Substitutions in a minibinder against a Streptosporangiales kinase

A tyrosine, with its broad aromatic ring and polar hydroxyl, sits among valines and leucines on the beta strands of our target, a non-specific serine/threonine protein kinase from Streptosporangiales. The binder is a 90-residue miniprotein.

Target sequence, possibly one domain of the protein: MRQLGSGGQGSVYLAKGPNGESVAVKVLHGRLVGGPGQRERFLREAEMARRVRPFATARILDAGVVDDLVYIVTEYVPGPSLAKLVYEQGPRNGDSLTRLAIGTIAALKGIHAAGIVHRDFKPANVLLGPDGPRVIDFGVAGALDRMAMASADNLRGTLPYMSPEQISGERVGPASDIFSWASTMLYGATGRDAFEGGSLPQVHRMLVSHHPDLSVLPPALRGAVERCLAKDPRHRPTAAEVMMAITS

Starting binder: SKLEIYVEVDPDPSDDPNTRRVAIPFVIGGITIEFESNAKILGTAPDGTLRLRVPVQIPSDPAPYYVELDVPKSKIGKPIPVPKSELKKA

Folding the sequences together gives this model.
Amino acid sequence: MRQLGSGGQGSVYLAKGPNGESVAVKVLHGRLVGGPGQRERFLREAEMARRVRPFATARILDAGVVDDLVYIVTEYVPGPSLAKLVYEQGPRNGDSLTRLAIGTIAALKGIHAAGIVHRDFKPANVLLGPDGPRVIDFGVAGALDRMAMASADNLRGTLPYMSPEQISGERVGPASDIFSWASTMLYGATGRDAFEGGSLPQVHRMLVSHHPDLSVLPPALRGAVERCLAKDPRHRPTAAEVMMAITS
Amino acid sequence: SKLEIYVEVDPDPSDDPNTRRVAIPFVIGGITIEFESNAKILGTAPDGTLRLRVPVQIPSDPAPYYVELDVPKSKIGKPIPVPKSELKKA
Repeated sequence: MRQLGSGGQGSVYLAKGPNGESVAVKVLHGRLVGGPGQRERFLREAEMARRVRPFATARILDAGVVDDLVYIVTEYVPGPSLAKLVYEQGPRNGDSLTRLAIGTIAALKGIHAAGIVHRDFKPANVLLGPDGPRVIDFGVAGALDRMAMASADNLRGTLPYMSPEQISGERVGPASDIFSWASTMLYGATGRDAFEGGSLPQVHRMLVSHHPDLSVLPPALRGAVERCLAKDPRHRPTAAEVMMAITS
Repeated sequence: SKLEIYVEVDPDPSDDPNTRRVAIPFVIGGITIEFESNAKILGTAPDGTLRLRVPVQIPSDPAPYYVELDVPKSKIGKPIPVPKSELKKA
């Protein structure tokens, strides 16, 4: 059995499902989820996430509570994250980036259609499997993973990919994921965080005021990414509108 | 439902005569997550029964646990259920 990752209060394991298929099992001590009412809400939210259409996502297969443990079972996606691939091999070229954009925005469309906001879209949550990109850790699966993996002090890789409304503590909806998607596409294109900063206040300032250079993007993506980076979430396109713009 | 924990003693002896490889299957939601552990042999009875101290790491709990078991020859290579309540903190 192989452990895929470990954080302060939780762990992720590679396992075999009942039919021999590879699965990822995320396990967290139930005290971190709260009392019985919070656990019931967690299980209901996990059931909603199971209904996400199975395109370009790692599907949530099961969730439950066993004694003091809360668990989620997802598809295992072999292959590196976008973060790892770009770190090791450099930025993605125009065709590769465009295919990444199409696959990932289609995944967000499916997630949003199920009534779910990802809330943690970033290069580390895009896996590059044999059949193209797969978006992981959406909905309650991502919330559990963040509780399990985040110690109190390790937010540096997450902050630059927040939306302005997220880092400001404002209401977060599907438009927040659209901003984070655009920031992730810029990482794919450049190998750098578009909203880089050494501290929370610096990243906050970048997110609310900085307008990154988009000239590195393929022309087909440039206009769509620009609109996705609108500081006002009401001015951002939906995932469906982004997909239309990229593929027309 | 309850966390199901098992200890399965490897039929093959270790190179170290004071230890024994064991598998520790955890069954969570019908999925088996199997951990490896090296048990300390506390003694061997004349009939071949092993007395083992088995380190157990519970998923998502960093505390060190263990269980002490008497494992007859007939149970070697077979899963032996261990209730969570029988685990002790090291």

All structures and binding outcomes here are computed, and none has been checked by experiment. Each design is built from, and compared with, the best so far, which we call the working design. The starting binder has no reliably predicted position on the target.

I'd call S60->G a big winner for predicted binding. The binder now takes up a definite position, and the backbone of its loop residue G60 hydrogen-bonds to target Y13. Glycine may permit a loop shape that serine disfavors. This becomes the working design.

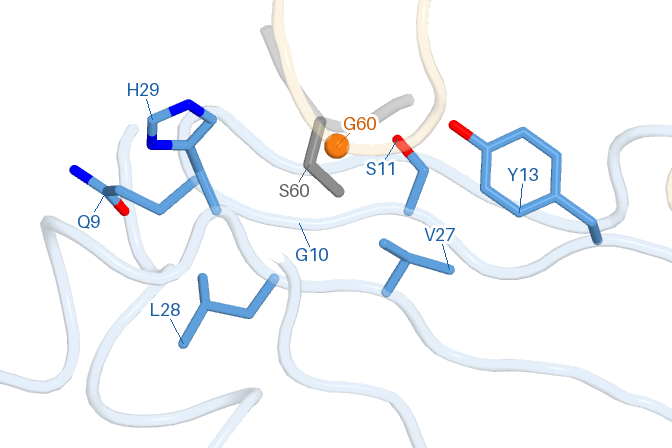
S60->G near target Y13, V27 and H29, with the old side chain gray, the new residue orange and target residues blue. Each close-up shows one of several predicted models, with close polar atoms joined by dashes; the description keeps to bonds found in a majority of the models.

After K2->N/I33->K, the binder is predicted to hold the target far more loosely, with no dependable placement. Binder K2 only grazes target V66, whereas I33, on the third strand, rests against target Y13, A15 and V25. Burying a lysine there is a plausible cause, though the two substitutions are not separated.

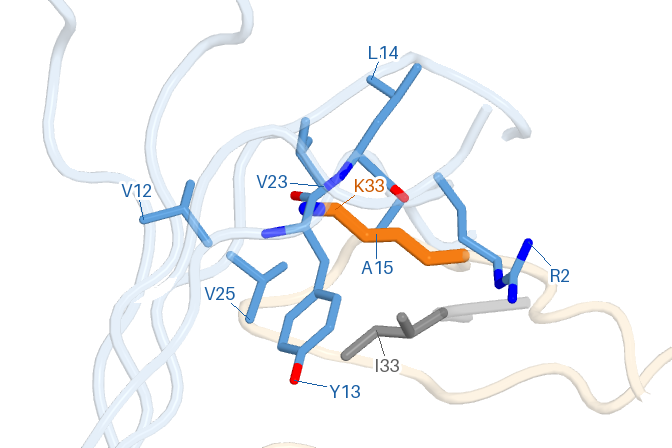
I33->K laid onto the earlier pose, near target Y13, A15 and V25.

The P59->M variant is one to drop, with much worse modelled binding. Binder P59 nestles against target Y13 and V27, while the methionine version cannot be docked convincingly. Both are nonpolar, so proline's compact shape or its restraint on the loop probably matters.

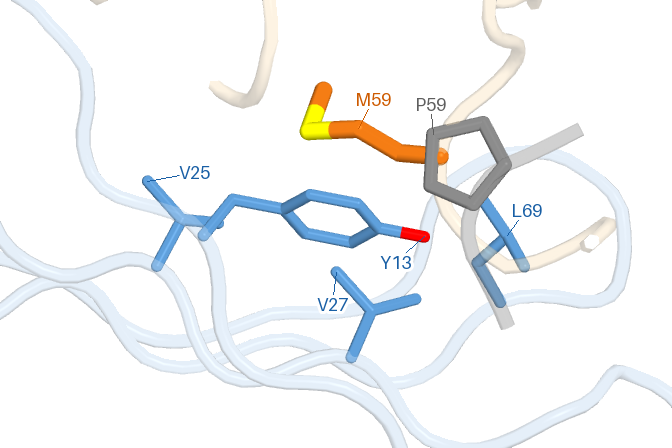
P59->M near target Y13, V25, V27 and L69.

The T32->Q variant looks like a far worse binder in the prediction. Binder T32 shares a backbone hydrogen bond with target K16, as paired strands do; Q32 loses it and merely brushes target A15. Binder I28 and I33 also lose contact with target V66 and A15, respectively, and new contacts from binder S1, L3 and I31 do not compensate.

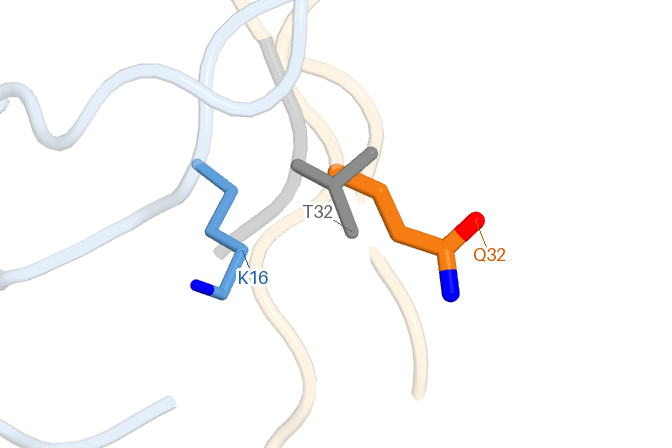
T32->Q beside target K16.

Seemingly, the T32->W/F35->E variant has lower predicted affinity than the working design. Binder W32 keeps the backbone bond to target K16, and E35, like F35, lies against target Y13. Binder E34 and G60 even gain contacts with target R2 and H29, so the contacts do not explain the decline. Replacing a nonpolar ring with a charge may be costly, but neither substitution is tested alone.

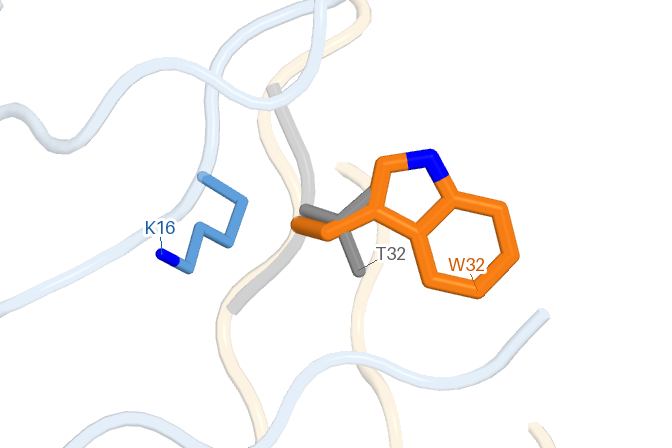
T32->W beside target K16.

I'd call P59->R a heavy loser for computed binding. Proline's fit against target Y13 and V27 gives way to an uncertain complex. Methionine and arginine are both long and flexible, which suggests that this binder position prefers a small, rigid ring.

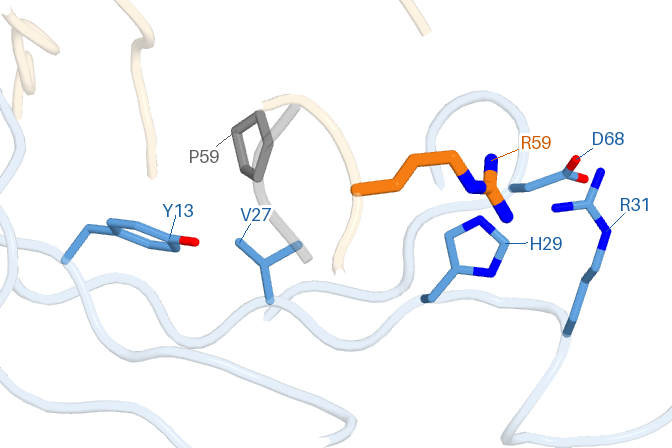
P59->R laid onto the earlier pose, near target Y13, V27 and H29.

After I33->E, the binder's expected grip is much looser. Isoleucine covers target Y13, A15 and V25, while glutamate leaves no trustworthy arrangement. A carboxylate pays dearly for leaving water, and this largely nonpolar patch presumably offers little in return.

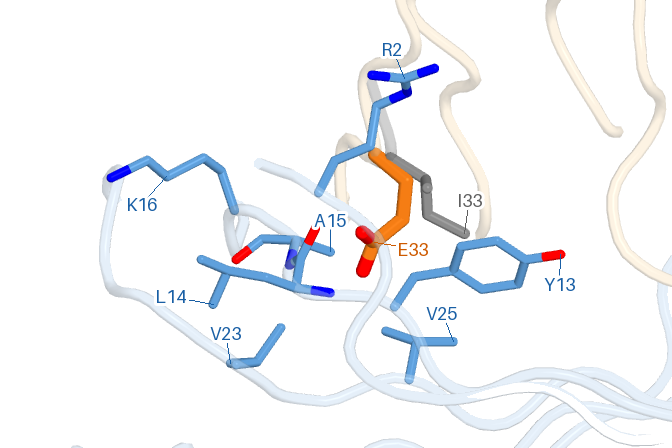
I33->E laid onto the earlier pose, near target Y13, A15 and V25.

The L3->K variant is a discard, predicted to bind far worse. Binder L3 meets target L69, leucine against leucine, and with lysine the binder has no clear docking position. Even this terminal loop appears to supply a useful hydrophobic contact.

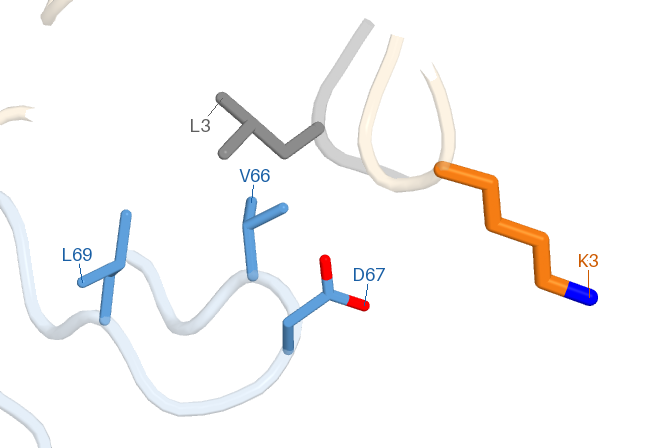
L3->K laid onto the earlier pose, near target V66, D67 and L69.

The F35->L variant looks like a better binder in the model. Both side chains reach from the binder's third strand to target Y13, so the contacts alone do not explain the gain. The smaller leucine may fit the ring more comfortably. It joins G60 in the working design.

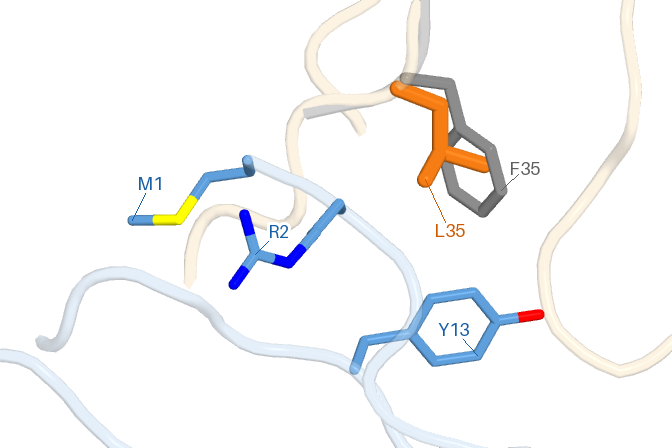
F35->L near target M1, R2 and Y13.

For E34->V, the computed affinity comes out much lower. Binder E34 leans on target M1, but the valine variant finds no convincing placement. Valine generally suits strands, so the missing feature may be glutamate's reach or charge.

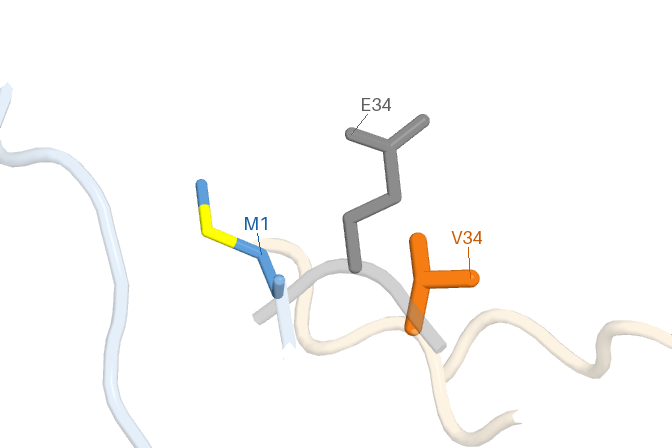
E34->V beside target M1.

I'd call E8->D a loser for predicted binding, by a wide margin. Binder E8, on the first strand, has no lasting contact with the target, yet shortening it leaves the complex unresolved. The interface offers no explanation; aspartate's poorer fit in strands might unsettle the binder's own fold.

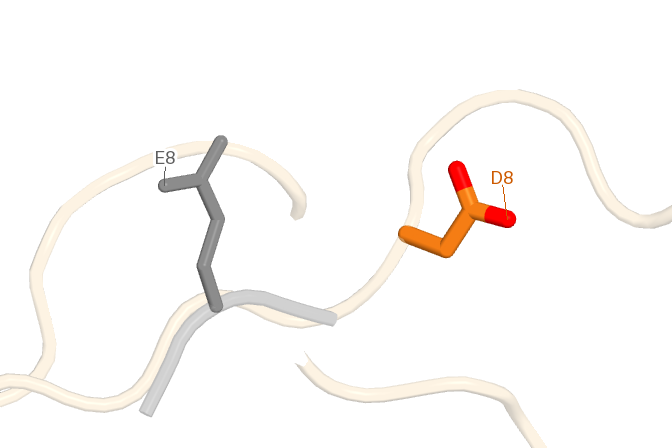
E8->D laid onto the earlier pose, with no target residue close enough to draw.

After T32->L, the modelled hold on the target is far weaker. As with glutamine, the backbone bond to target K16 gives way to a glancing touch on A15. Binder I31 trades target V73 for V25, while binder S1 and I28 gain contacts. Threonine may help keep the strands paired, although tryptophan also preserves that bond.

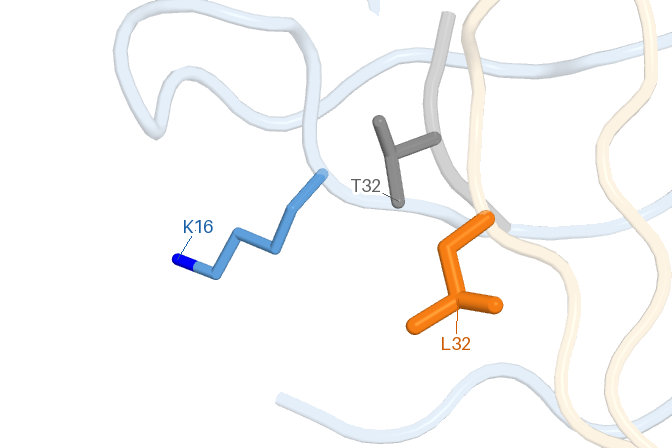
T32->L beside target K16.

The G60->F/D61->H variant is set aside, as its expected binding is much worse. Binder F60 contacts target G10, V27 and L28 in place of glycine's hydrogen bond to Y13, and H61 only skims target H29, against which D61 rests. Target D67 gains a salt bridge to binder K84 but loses a hydrogen bond to the backbone of binder L3. Either substitution could be responsible, and added contacts evidently need not help.

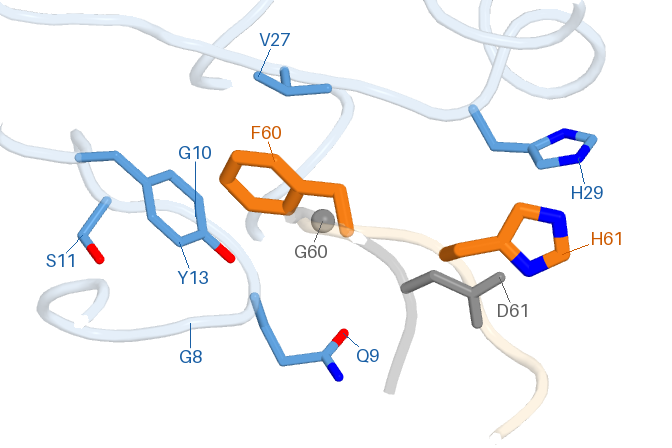
G60->F/D61->H near target G10, Y13, V27 and H29.

The P59->M variant looks like a much poorer binder than the working design in the prediction. With binder L35 now present, removing the proline from target Y13 and V27 again leaves no reliable complex. The preference thus holds in both backgrounds.

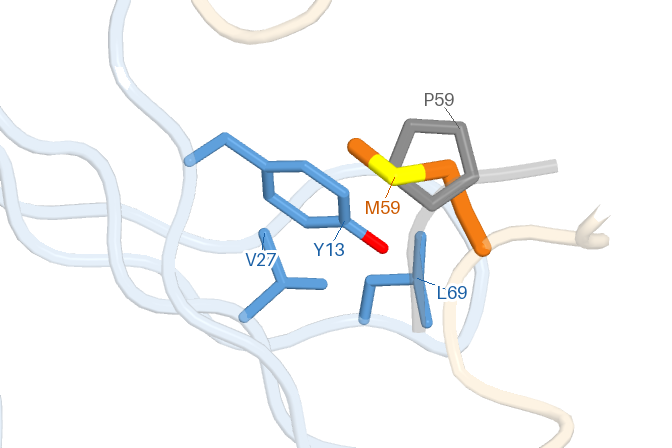
P59->M near target Y13, V27 and L69.

Seemingly, I31->Y/L69->I raises the predicted affinity. Binder I31 touches target V73, whereas Y31 spreads across target G17, P18, V23, D62, Y71 and V73 and hydrogen-bonds to D62. Binder position 69 makes no persistent target contact before or after. A ring with a polar tip plausibly suits this mixed surface, but the two effects are not isolated. Both substitutions enter the working design.

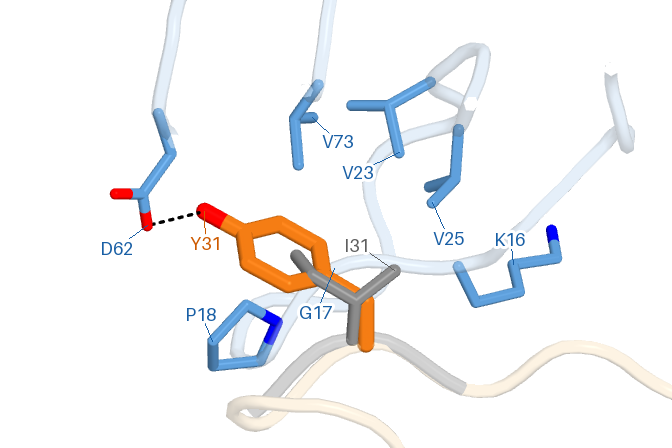
I31->Y near target G17, P18, V23, D62 and V73.

I'd call S1->Y neutral for modelled binding. Serine and tyrosine alike only graze target V66 and D67, perhaps because the chain end is too mobile to seat a ring. The working design keeps S1.

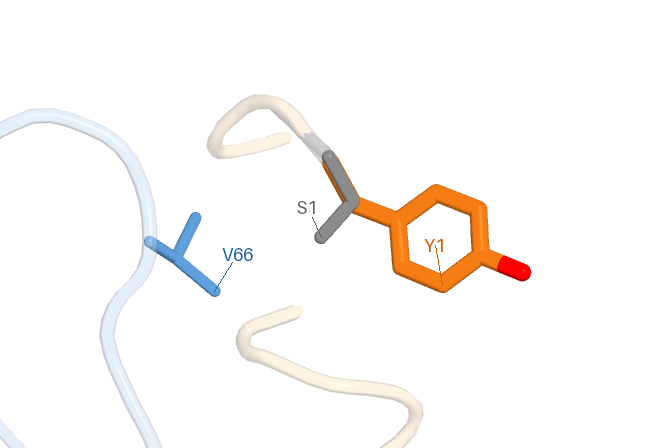
S1->Y beside target V66.

After L35->K, the binder is expected to hold on much more loosely. Lysine still lies against target Y13, but the binder shifts. Its L3 loses the hydrogen bond to target D67 and its I28 leaves target V66, although Y31 picks up target V25. Accommodating the charge may disturb the wider interface.

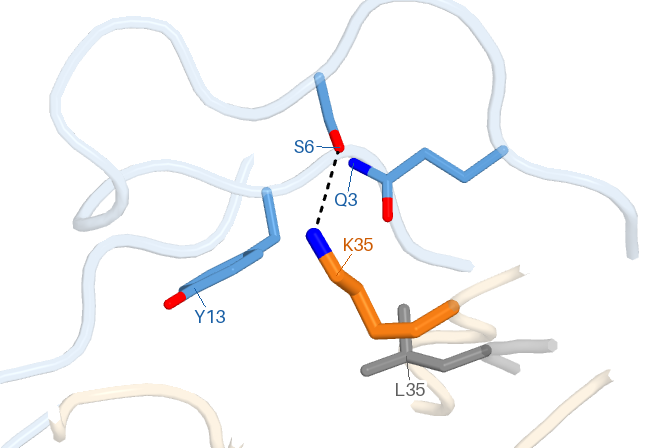
L35->K near target Q3, S6 and Y13.

The best design overall carries S60->G/F35->L/I31->Y/L69->I. It has a confidently modelled interface and is predicted to bind far better than the start.

Final binder: SKLEIYVEVDPDPSDDPNTRRVAIPFVIGGYTIELESNAKILGTAPDGTLRLRVPVQIPGDPAPYYVEIDVPKSKIGKPIPVPKSELKKA

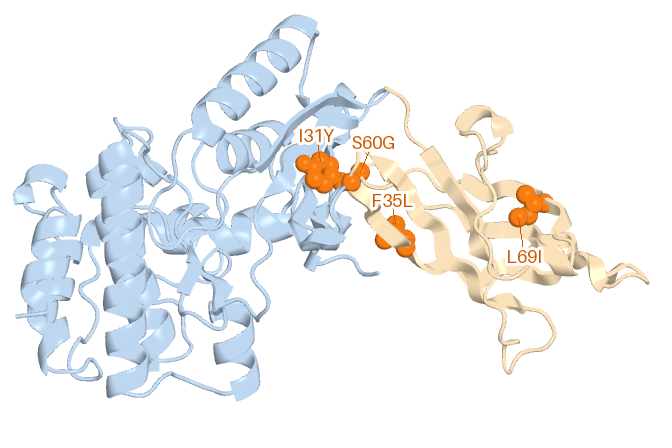
The final complex, with the target pale blue, the binder pale orange and side chains that differ from the start as orange spheres.

The predictions favor a binder that surrounds target Y13 with nonpolar side chains of modest size: leucine at binder position 35, isoleucine at 33, which also reaches target V25, and proline at 59, which also reaches target V27. Next to that proline they favor glycine at 60, with D61 retained against target H29. Binder T32 pairs its backbone with target K16, and Y31, tested only together with I69, offers a ring to the patch around target V23, Y71 and V73 and a hydrogen bond to D62. Binder I28, against target V66 and Y71, and L3, bonded through its backbone to target D67, complete the interface.

The same predictions argue against charges at binder positions 3, 33 and 35, long flexible side chains at 59, and substitutions at 32 that break the backbone pairing. They also favor keeping binder E8 and E34, a reminder that a residue with little or no target contact is not always free to change.